# Side-chain changes in a minibinder against Hydra GSK3-beta interaction protein

The target is the GSK3-beta interaction protein of Hydra vulgaris.

Target sequence: MEVQYMSLKEDAEVLINEVSYAVKNISISSSLPSSDNCVFLNIETKENALFTVRLSPQGFQVVSHALDKDENGSTTYPRVYETVYSLLENISESYVTVFGNALSVKLNALKDLQEKNAE

Starting binder sequence: MISLKKIFYFIFKSKNGEKILKKEIKKLKKFLKKRPKFKREYEQAKQLQELFEIAIKEKNPKKKKERMRLIFEVFVLLMQAALSQ

Here is the predicted structure of the unmutated complex.
């Protein structure tokens, strides 16, 4: 095997850390069963919308508009997103703005730091 | 946290880290330029590139490390934009 295996749960932990600034809450569901091929994420957006999302090797799929609930038996939410970023852009109206503001804040901090230290 | 911390240490332990980051910022800038959806991010990537070129010339190691950390954090955010399509 040429590929270093990371478990799906480890992948989820990395992406949770990367996007937590842009949501009210994101965590791995402890109530829904997980496996090597399936992890469930609970997401509360900054606009207070709730989602349970299935993470699998195919990507991210909304399975309900609630926490800790898998309702995708009817295929109500058929879209599978390749990245958590494309998921968040779709399900959270504020995501692009929060992301852009965080980016601007860090750029301004960097600019200020270099100007402050130039003296 | 794991990947950010690793790459951050790589930058400060090796001059190759700075060359890699420089190359990746340029690639990201080209990617964002081609997509009108990312016009704001493209301008931010241009700013990042300019700030990177200033930071690599900083002689004070403490100031340089602090600036490189912020540059990398901005780069990660811009990469997230590129992957959000």
């Amino acid at each position: 095997m040429e590929v270093q295996y990371m478990s799906l749960k480890e992948d989820a932990e990395v992406l949770i850390n990367e996007v937590s600034y842009a949501v009210k809450n994101i965590s791995i569901s402890s109530s829904l069963p997980s496996s090597d091929n399936c992890v469930f994420l609970n997401i509360e957006t900054k606009e207070n919308a709730l989602f349970t999302v299935r993470l699998s090797p195919q990507g991210f799929q909304v399975v309900s508009h609630a926490l800790d609930k898998d309702e995708n038996g009817s295929t109500t939410y058929p879209r599978v997103y390749e990245t958590v970023y494309s998921l968040l852009e779709n399900i959270s109206e504020s995501y692009v703005t929060v992301f852009g503001n965080a980016l601007s804040v860090k750029l301004n901090a960097l600019k200020d730091l270099q100007e402050k230290n130039a003296e | 946290m794991i990947s950010l911390k690793k790459i951050f240490y790589f930058i400060f332990k090796s001059k190759n880290g700075e060359k890699i980051l420089k190359k990746e910022i340029k690639k990201l800038k080209k990617f964002l330029k081609k997509r009108p959806k990312f016009k704001r991010e493209y301008e931010q990537a241009k700013q990042l590139q300019e700030l990177f070129e200033i930071a690599i010339k900083e002689k004070n190691p403490k100031k340089k490390k602090e600036r490189m950390r912020l540059i990398f954090e901005v780069f990660v955010l811009l990469m997230q934009a590129a992957l959000s399509q």

Nothing here is measured: all structures and all effects on binding are model predictions.

## Round 1: E41Y

E41 lies in the binder's third helix and has no assignable contacts, because the starting design finds no reliable placement on the target. The E41Y variant is predicted to bind far more strongly and becomes the working design. Y41 rests against target F99 and L103. Replacing a charge with an uncharged ring probably lets the helix settle onto this hydrophobic patch.

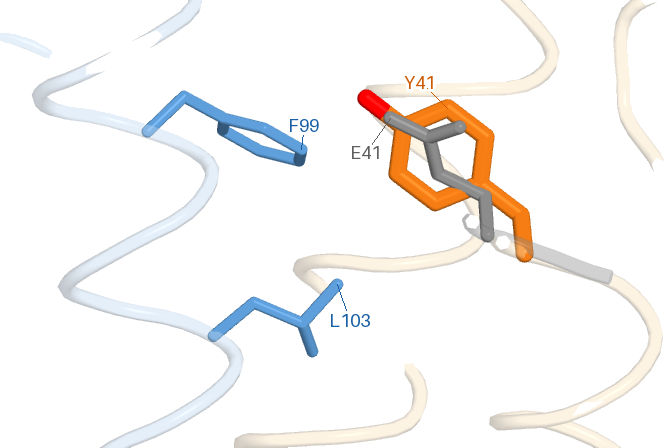
E41Y beside target F99 and L103, with the old side chain in gray, the new one in orange and target residues in blue. These views use one predicted model apiece and draw its polar contacts as dashes; the text counts only contacts that most of the models share.

## Round 2: Q80D

Q80, in the binder's fourth helix, lies against target Y85 and F99. Q80D is predicted to make a far poorer binder than the working design and is dropped. The complex loses its defined arrangement, plausibly because a short, charged side chain is costly to bury beside aromatic rings.

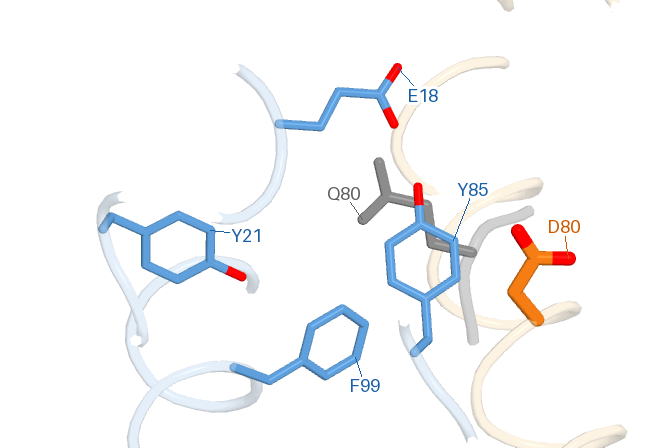
Q80D with target E18, Y21, Y85 and F99.

## Round 3: Y41F + Q47D + L70V

Binder Y41 contacts target F99 and L103, Q47 in the same helix hydrogen-bonds to target K111, and L70 in the fourth helix covers target L110 and L113. Predicted recognition of the target is far poorer in this variant, which is set aside.

F41 keeps the tyrosine's partners and adds target V96, but D47 only grazes target L107, and V70 only grazes L110. Binder R40 gains hydrogen bonds, while the salt bridge from binder E73 to target K106 disappears. The shortened side chains may fall short of their partners, although no single change can be blamed.

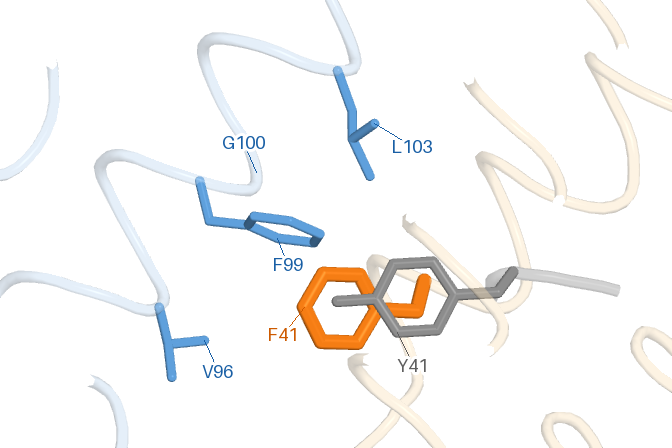
Y41F with target V96, F99, G100 and L103.

## Round 4: L48A + I54V + L70S + I71L

In the binder's third helix, L48 brushes target L110 and I54 meets target Q114. In the fourth, L70 contacts target L110 and L113, and I71 contacts L110. Once these changes are made, the modelled interaction is weakened, so they are not kept.

V54 and L71 retain their partners and A48 brushes target L107, but S70 loses target L113 and binder Q47 loses its bond to target K111. A small polar serine against target leucines is one plausible cost.

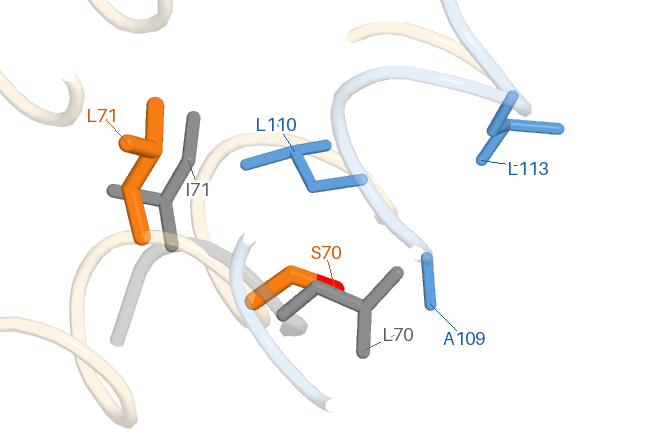
L70S and I71L with target A109, L110 and L113.

## Round 5: L83V

L83, at the end of the binder's fourth helix, leans on target Y85 and forms a backbone hydrogen bond to target T83. The predicted result of L83V is a loss of binding relative to the working design, and leucine stays. V83 still touches target Y85, but the backbone bond is gone, as is the distant bond from binder Q47 to target K111. Beta-branched valine may shift the helix end out of position.

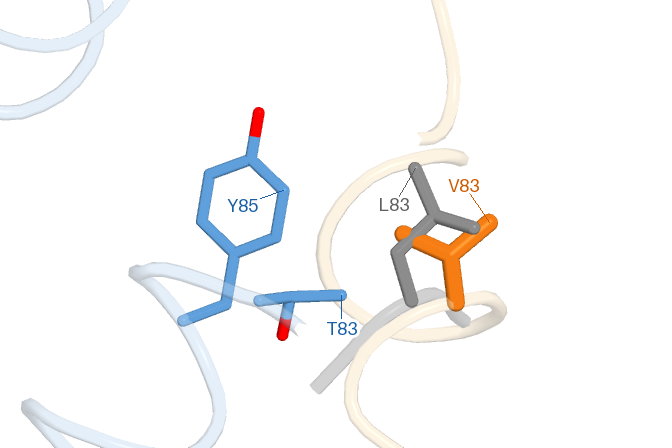
L83V with target T83 and Y85.

## Round 6: Y41H + L48M + I71V

Binder Y41 sits on target F99 and L103, while L48 lightly touches target L110 and I71 rests against it. The variant is predicted to bind about as strongly as the working design, which is retained.

H41 makes only glancing contact with the same patch, M48 brushes target L107, and V71 keeps L110. Binder L77 gains target A102. Close packing by a large ring at position 41 therefore seems dispensable, unless the other changes compensate.

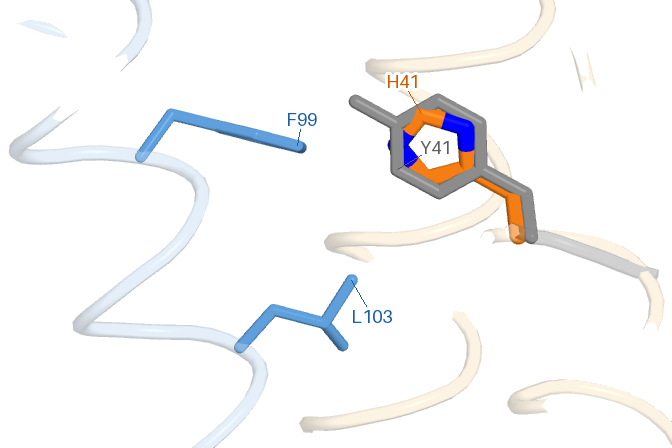
Y41H with target F99 and L103.

## Round 7: L70W

Binder L70 spans target L110 and L113. L70W is expected to give a poorer binder than the working design and is discarded. The tryptophan contacts target K106, A109 and L110 but leaves L113. Its ring is probably too bulky for the leucine's place, and new hydrogen bonds from binder S3 and K5 to target E18 do not make up the difference.

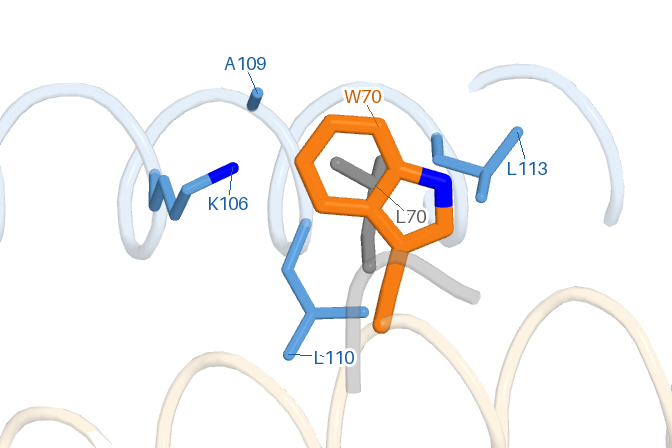
L70W with target K106, A109, L110 and L113.

## Round 8: K63T

K63, early in the binder's fourth helix, lies against target N117. Predicted recognition is essentially intact in the K63T variant, and the working design keeps lysine. The shorter threonine hardly reaches target N117, which suggests that this peripheral contact contributes little.

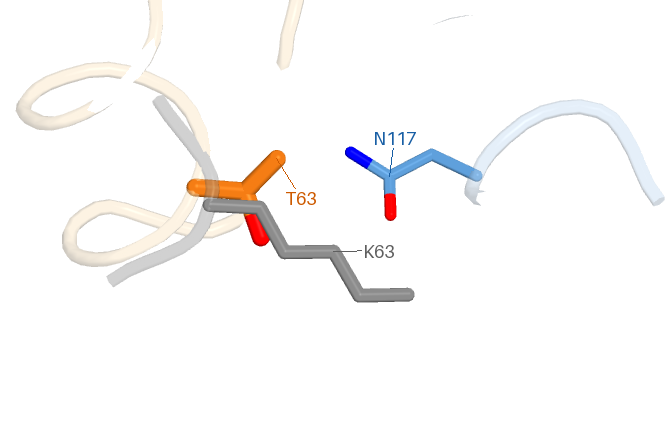
K63T with target N117.

## Round 9: A55S + K63Q + E66D + Q80E

Binder A55, in the third helix, grazes target Q114. Along the fourth helix, K63 meets target N117, E66 meets L113, and Q80 meets Y85 and F99. With these changes the modelled interaction is severely undermined, and none is adopted.

No dependable placement remains from which to read contacts. Q80E is the main suspect, since another acid at this position is enough to disrupt the complex in round 2, but its effect is not isolated here.

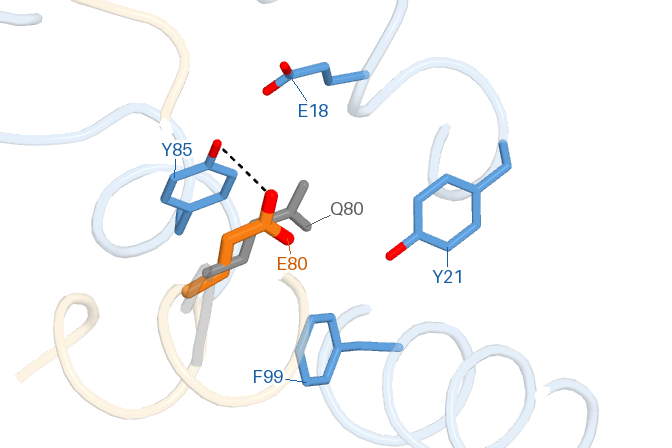
Q80E with target E18, Y21, Y85 and F99.

## Round 10: Q47E

Binder Q47 hydrogen-bonds to target K111. For Q47E, the computed result is a gain in binding, and the variant becomes the working design. E47 forms a salt bridge with target K111 and also lies against L107. Glutamate probably succeeds by adding a complementary charge while keeping the reach of glutamine. The shorter aspartate in round 3 makes no such bridge.

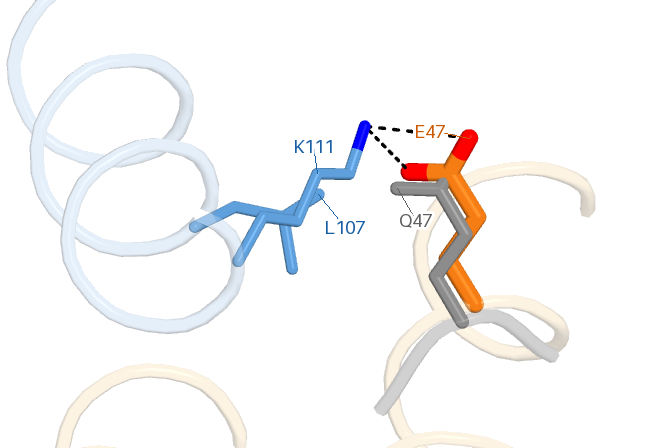
Q47E with target L107 and K111.

## Round 11: Q80A

Binder Q80 rests on target Y85 and F99. The Q80A variant is predicted to bind less strongly than the working design and is not kept. Alanine still touches both rings, but binder S84 loses its backbone hydrogen bond to target S86. The loss is milder than with aspartate, suggesting that underfilling this site costs less than placing an acid in it.

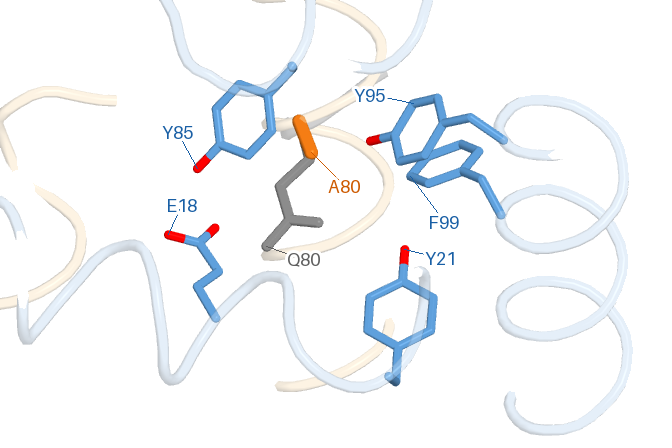
Q80A with target E18, Y21, Y85, Y95 and F99.

## Round 12: F10R + E66F + E73M + Q80H

F10, in the binder's first helix, has no persistent target contact. Binder E66 touches target L113, E73 forms a salt bridge with target K106, and Q80 contacts target Y85 and F99. Together the changes are predicted to make a far poorer binder, and they are dropped.

The binder no longer docks in a defined way, so contacts cannot identify the cause. Histidine may fit poorly at position 80, or arginine at position 10 may disturb the binder's own fold.

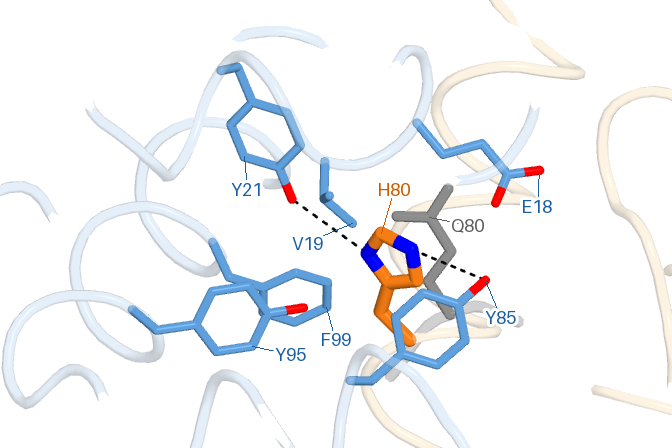
Q80H with target E18, V19, Y21, Y85, Y95 and F99.

## Round 13: I54V + R67E + S84D

Binder I54 contacts target Q114, and R67 in the fourth helix contacts target L113 and Q114. S84, in the binder's terminal loop, touches target Y85 and hydrogen-bonds to target S86 and E89. Predicted recognition is much poorer in this variant, and the working design stands.

V54 and E67 keep their partners, with E67 adding target L110. D84, however, puts a negative charge next to target E89 in place of a hydrogen bond, and binder L83 loses its bond to target T83. Charge repulsion is the likeliest explanation, though S84D is not tested alone.

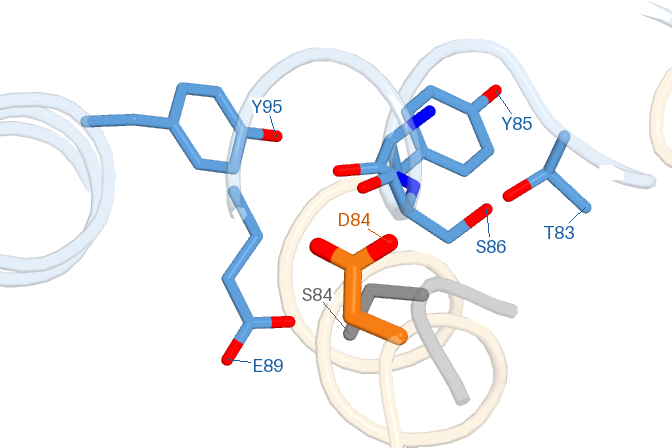
S84D with target T83, Y85, S86, E89 and Y95.

## Round 14: Y41V + R67E + I71V + L77F

Binder Y41 contacts target F99 and L103, R67 contacts L113 and Q114, and I71 contacts L110. L77, in the binder's fourth helix, lies against target F99, L103 and K106. Once these changes are made, the modelled interaction is strengthened, and all are carried forward.

F77 keeps the leucine's partners and extends to target Y21 and A102. V41 retains target F99, V71 retains L110, and E67 adds a hydrogen bond to Q114. In a binder loop, R35 gains a salt bridge with target E89, and F38 settles on E89 and V96. The bridge from binder E73 to target K106 is lost. Fuller packing by F77 may drive the gain, but the credit belongs to the set. R67E is evidently compatible with a gain, which strengthens the suspicion on S84D in round 13.

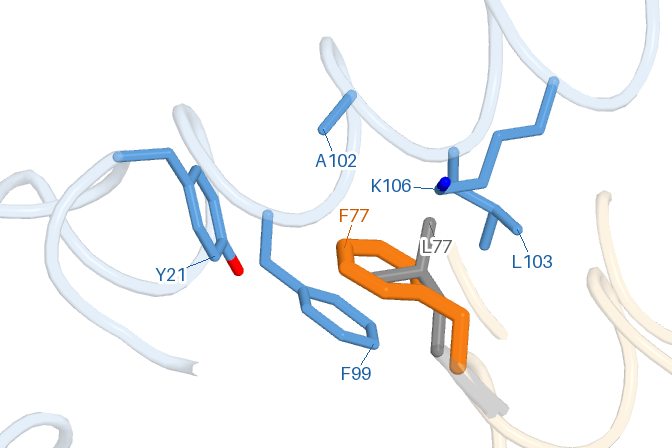
L77F with target Y21, F99, A102, L103 and K106.

## Round 15: S3N

S3, in the binder's opening loop, makes no lasting contact with the target. For S3N, the predicted result is parity with the working design, so serine remains. Asparagine also stays unengaged, as expected of a mild polar exchange outside the interface.

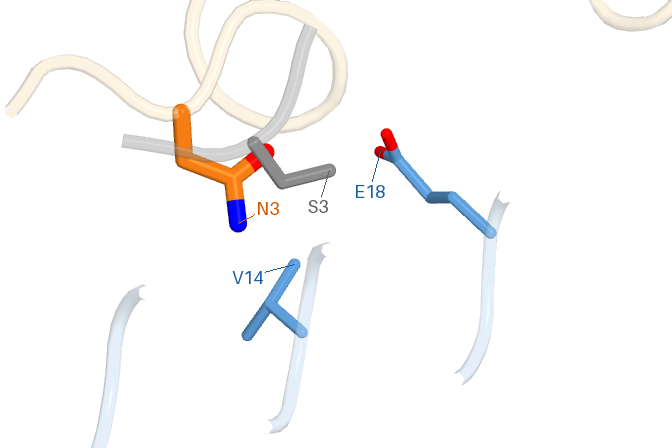
S3N with target V14 and E18.

## Round 16: K37R + L51M + E67R + L70V

Binder loop residue K37 forms a salt bridge with target E89, and L51 in the third helix contacts target L110, K111 and Q114. Binder E67 and L70 both touch target L113, with E67 also bonding to Q114 and L70 covering L110. The variant is predicted to bind about as strongly as the working design and is not adopted.

R37 preserves the bridge, M51 keeps target L110 and K111, and R67 hydrogen-bonds to the backbone of target L113. V70 reaches both target leucines here, unlike in round 3, so its fit seems to depend on its surroundings. Largely conserved contacts probably explain the parity.

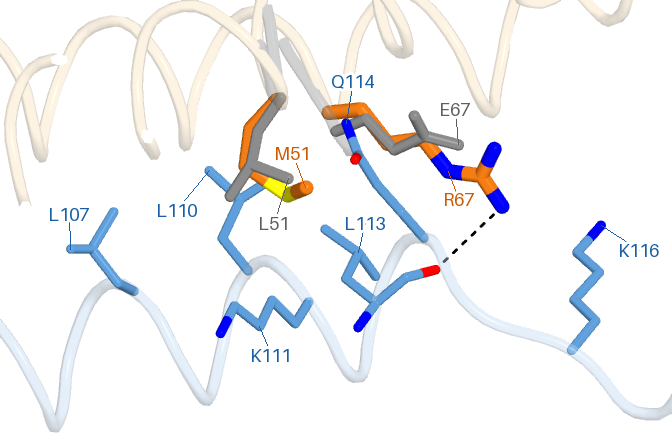
L51M and E67R with target L107, L110, K111, L113, Q114 and K116.

## Round 17: M1H + I2V + K5Y

At the binder's N-terminus, M1 grazes target M6 and D11, while I2 and first-helix K5 have no stable target contacts. The changes are predicted to give a better binder, which becomes the working design.

H1 lies against target D11 and bonds to it through its backbone, whereas V2 and Y5 stay off the target. Elsewhere, binder K63 and E67 gain hydrogen bonds to target N117, while some contacts with Q114 are lost. The D11 contact may help, but these shifts explain the gain only in part.

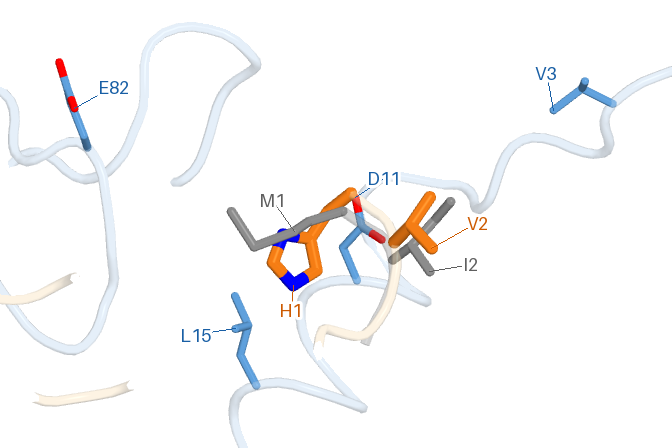
M1H and I2V with target V3, D11, L15 and E82.

## Round 18: R40T

R40, in the binder's third helix, hydrogen-bonds to the backbone of target G100 and to target N101 and S104. Predicted recognition is far poorer in the R40T variant, so arginine stays. Threonine makes no sustained target contact, and binder Q44 also loses its bond to target S104. Arginine's length and hydrogen-bond donors apparently hold together a polar network that threonine cannot reach.

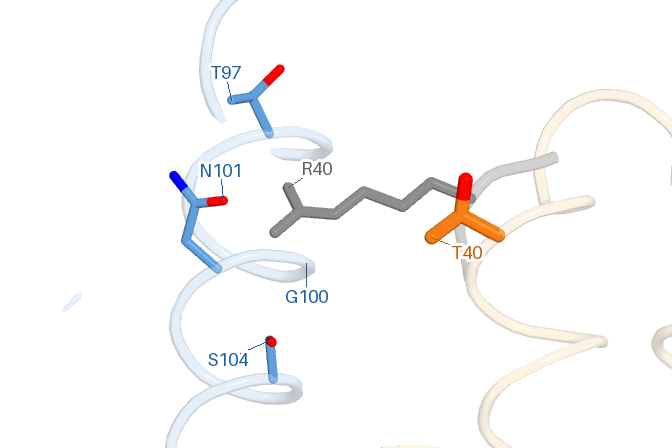
R40T with target T97, G100, N101 and S104.

## The final design

The best design overall comes from round 17 and differs from the start by M1H + I2V + K5Y + E41V + Q47E + R67E + I71V + L77F. It has a confidently modelled interface and is predicted to bind far better than the starting design.

Final binder sequence: HVSLYKIFYFIFKSKNGEKILKKEIKKLKKFLKKRPKFKRVYEQAKELQELFEIAIKEKNPKKKKEEMRLVFEVFVFLMQAALSQ

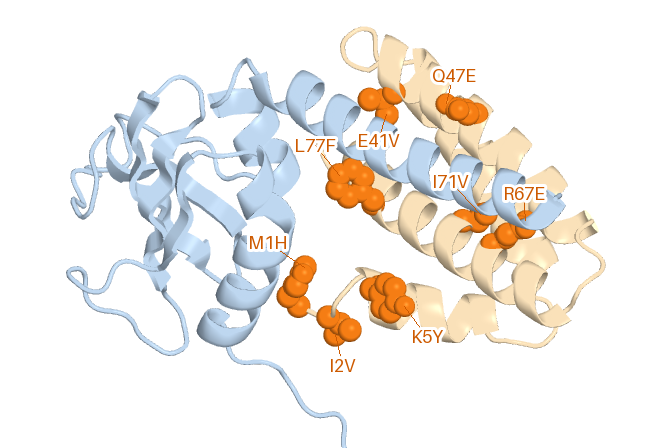
The whole final complex, with the target in pale blue, the binder in pale orange and side chains that differ from the start as orange spheres.

## What the target wants from a binder

The predictions favor a binder whose third and fourth helices cover the target's hydrophobic stripe of F99, L103, L107, L110 and L113. Binder position 41 does best uncharged, with tyrosine or valine appearing in improved designs, and phenylalanine at 77 accompanies broader packing. Positions 48, 51, 70 and 71 suit medium-sized nonpolar side chains. At 70, tryptophan is disfavored and serine is suspect.

Around this stripe, the predictions favor specific polar partners: binder R40 and Q44 for target G100 and S104, with R40 also reaching N101, binder E47 for target K111, and basic residues at 35 and 37 for target E89. Binder positions 3, 63 and 67 appear more tolerant.

Near target Y85, the predictions favor keeping binder Q80, L83 and S84, and every replacement tried at 80 occurs in a design predicted to bind less well. The main things to avoid are acids at binder positions 41 and 80, probably also at 84, and side chains too short to reach their polar partners at 40 and probably 47.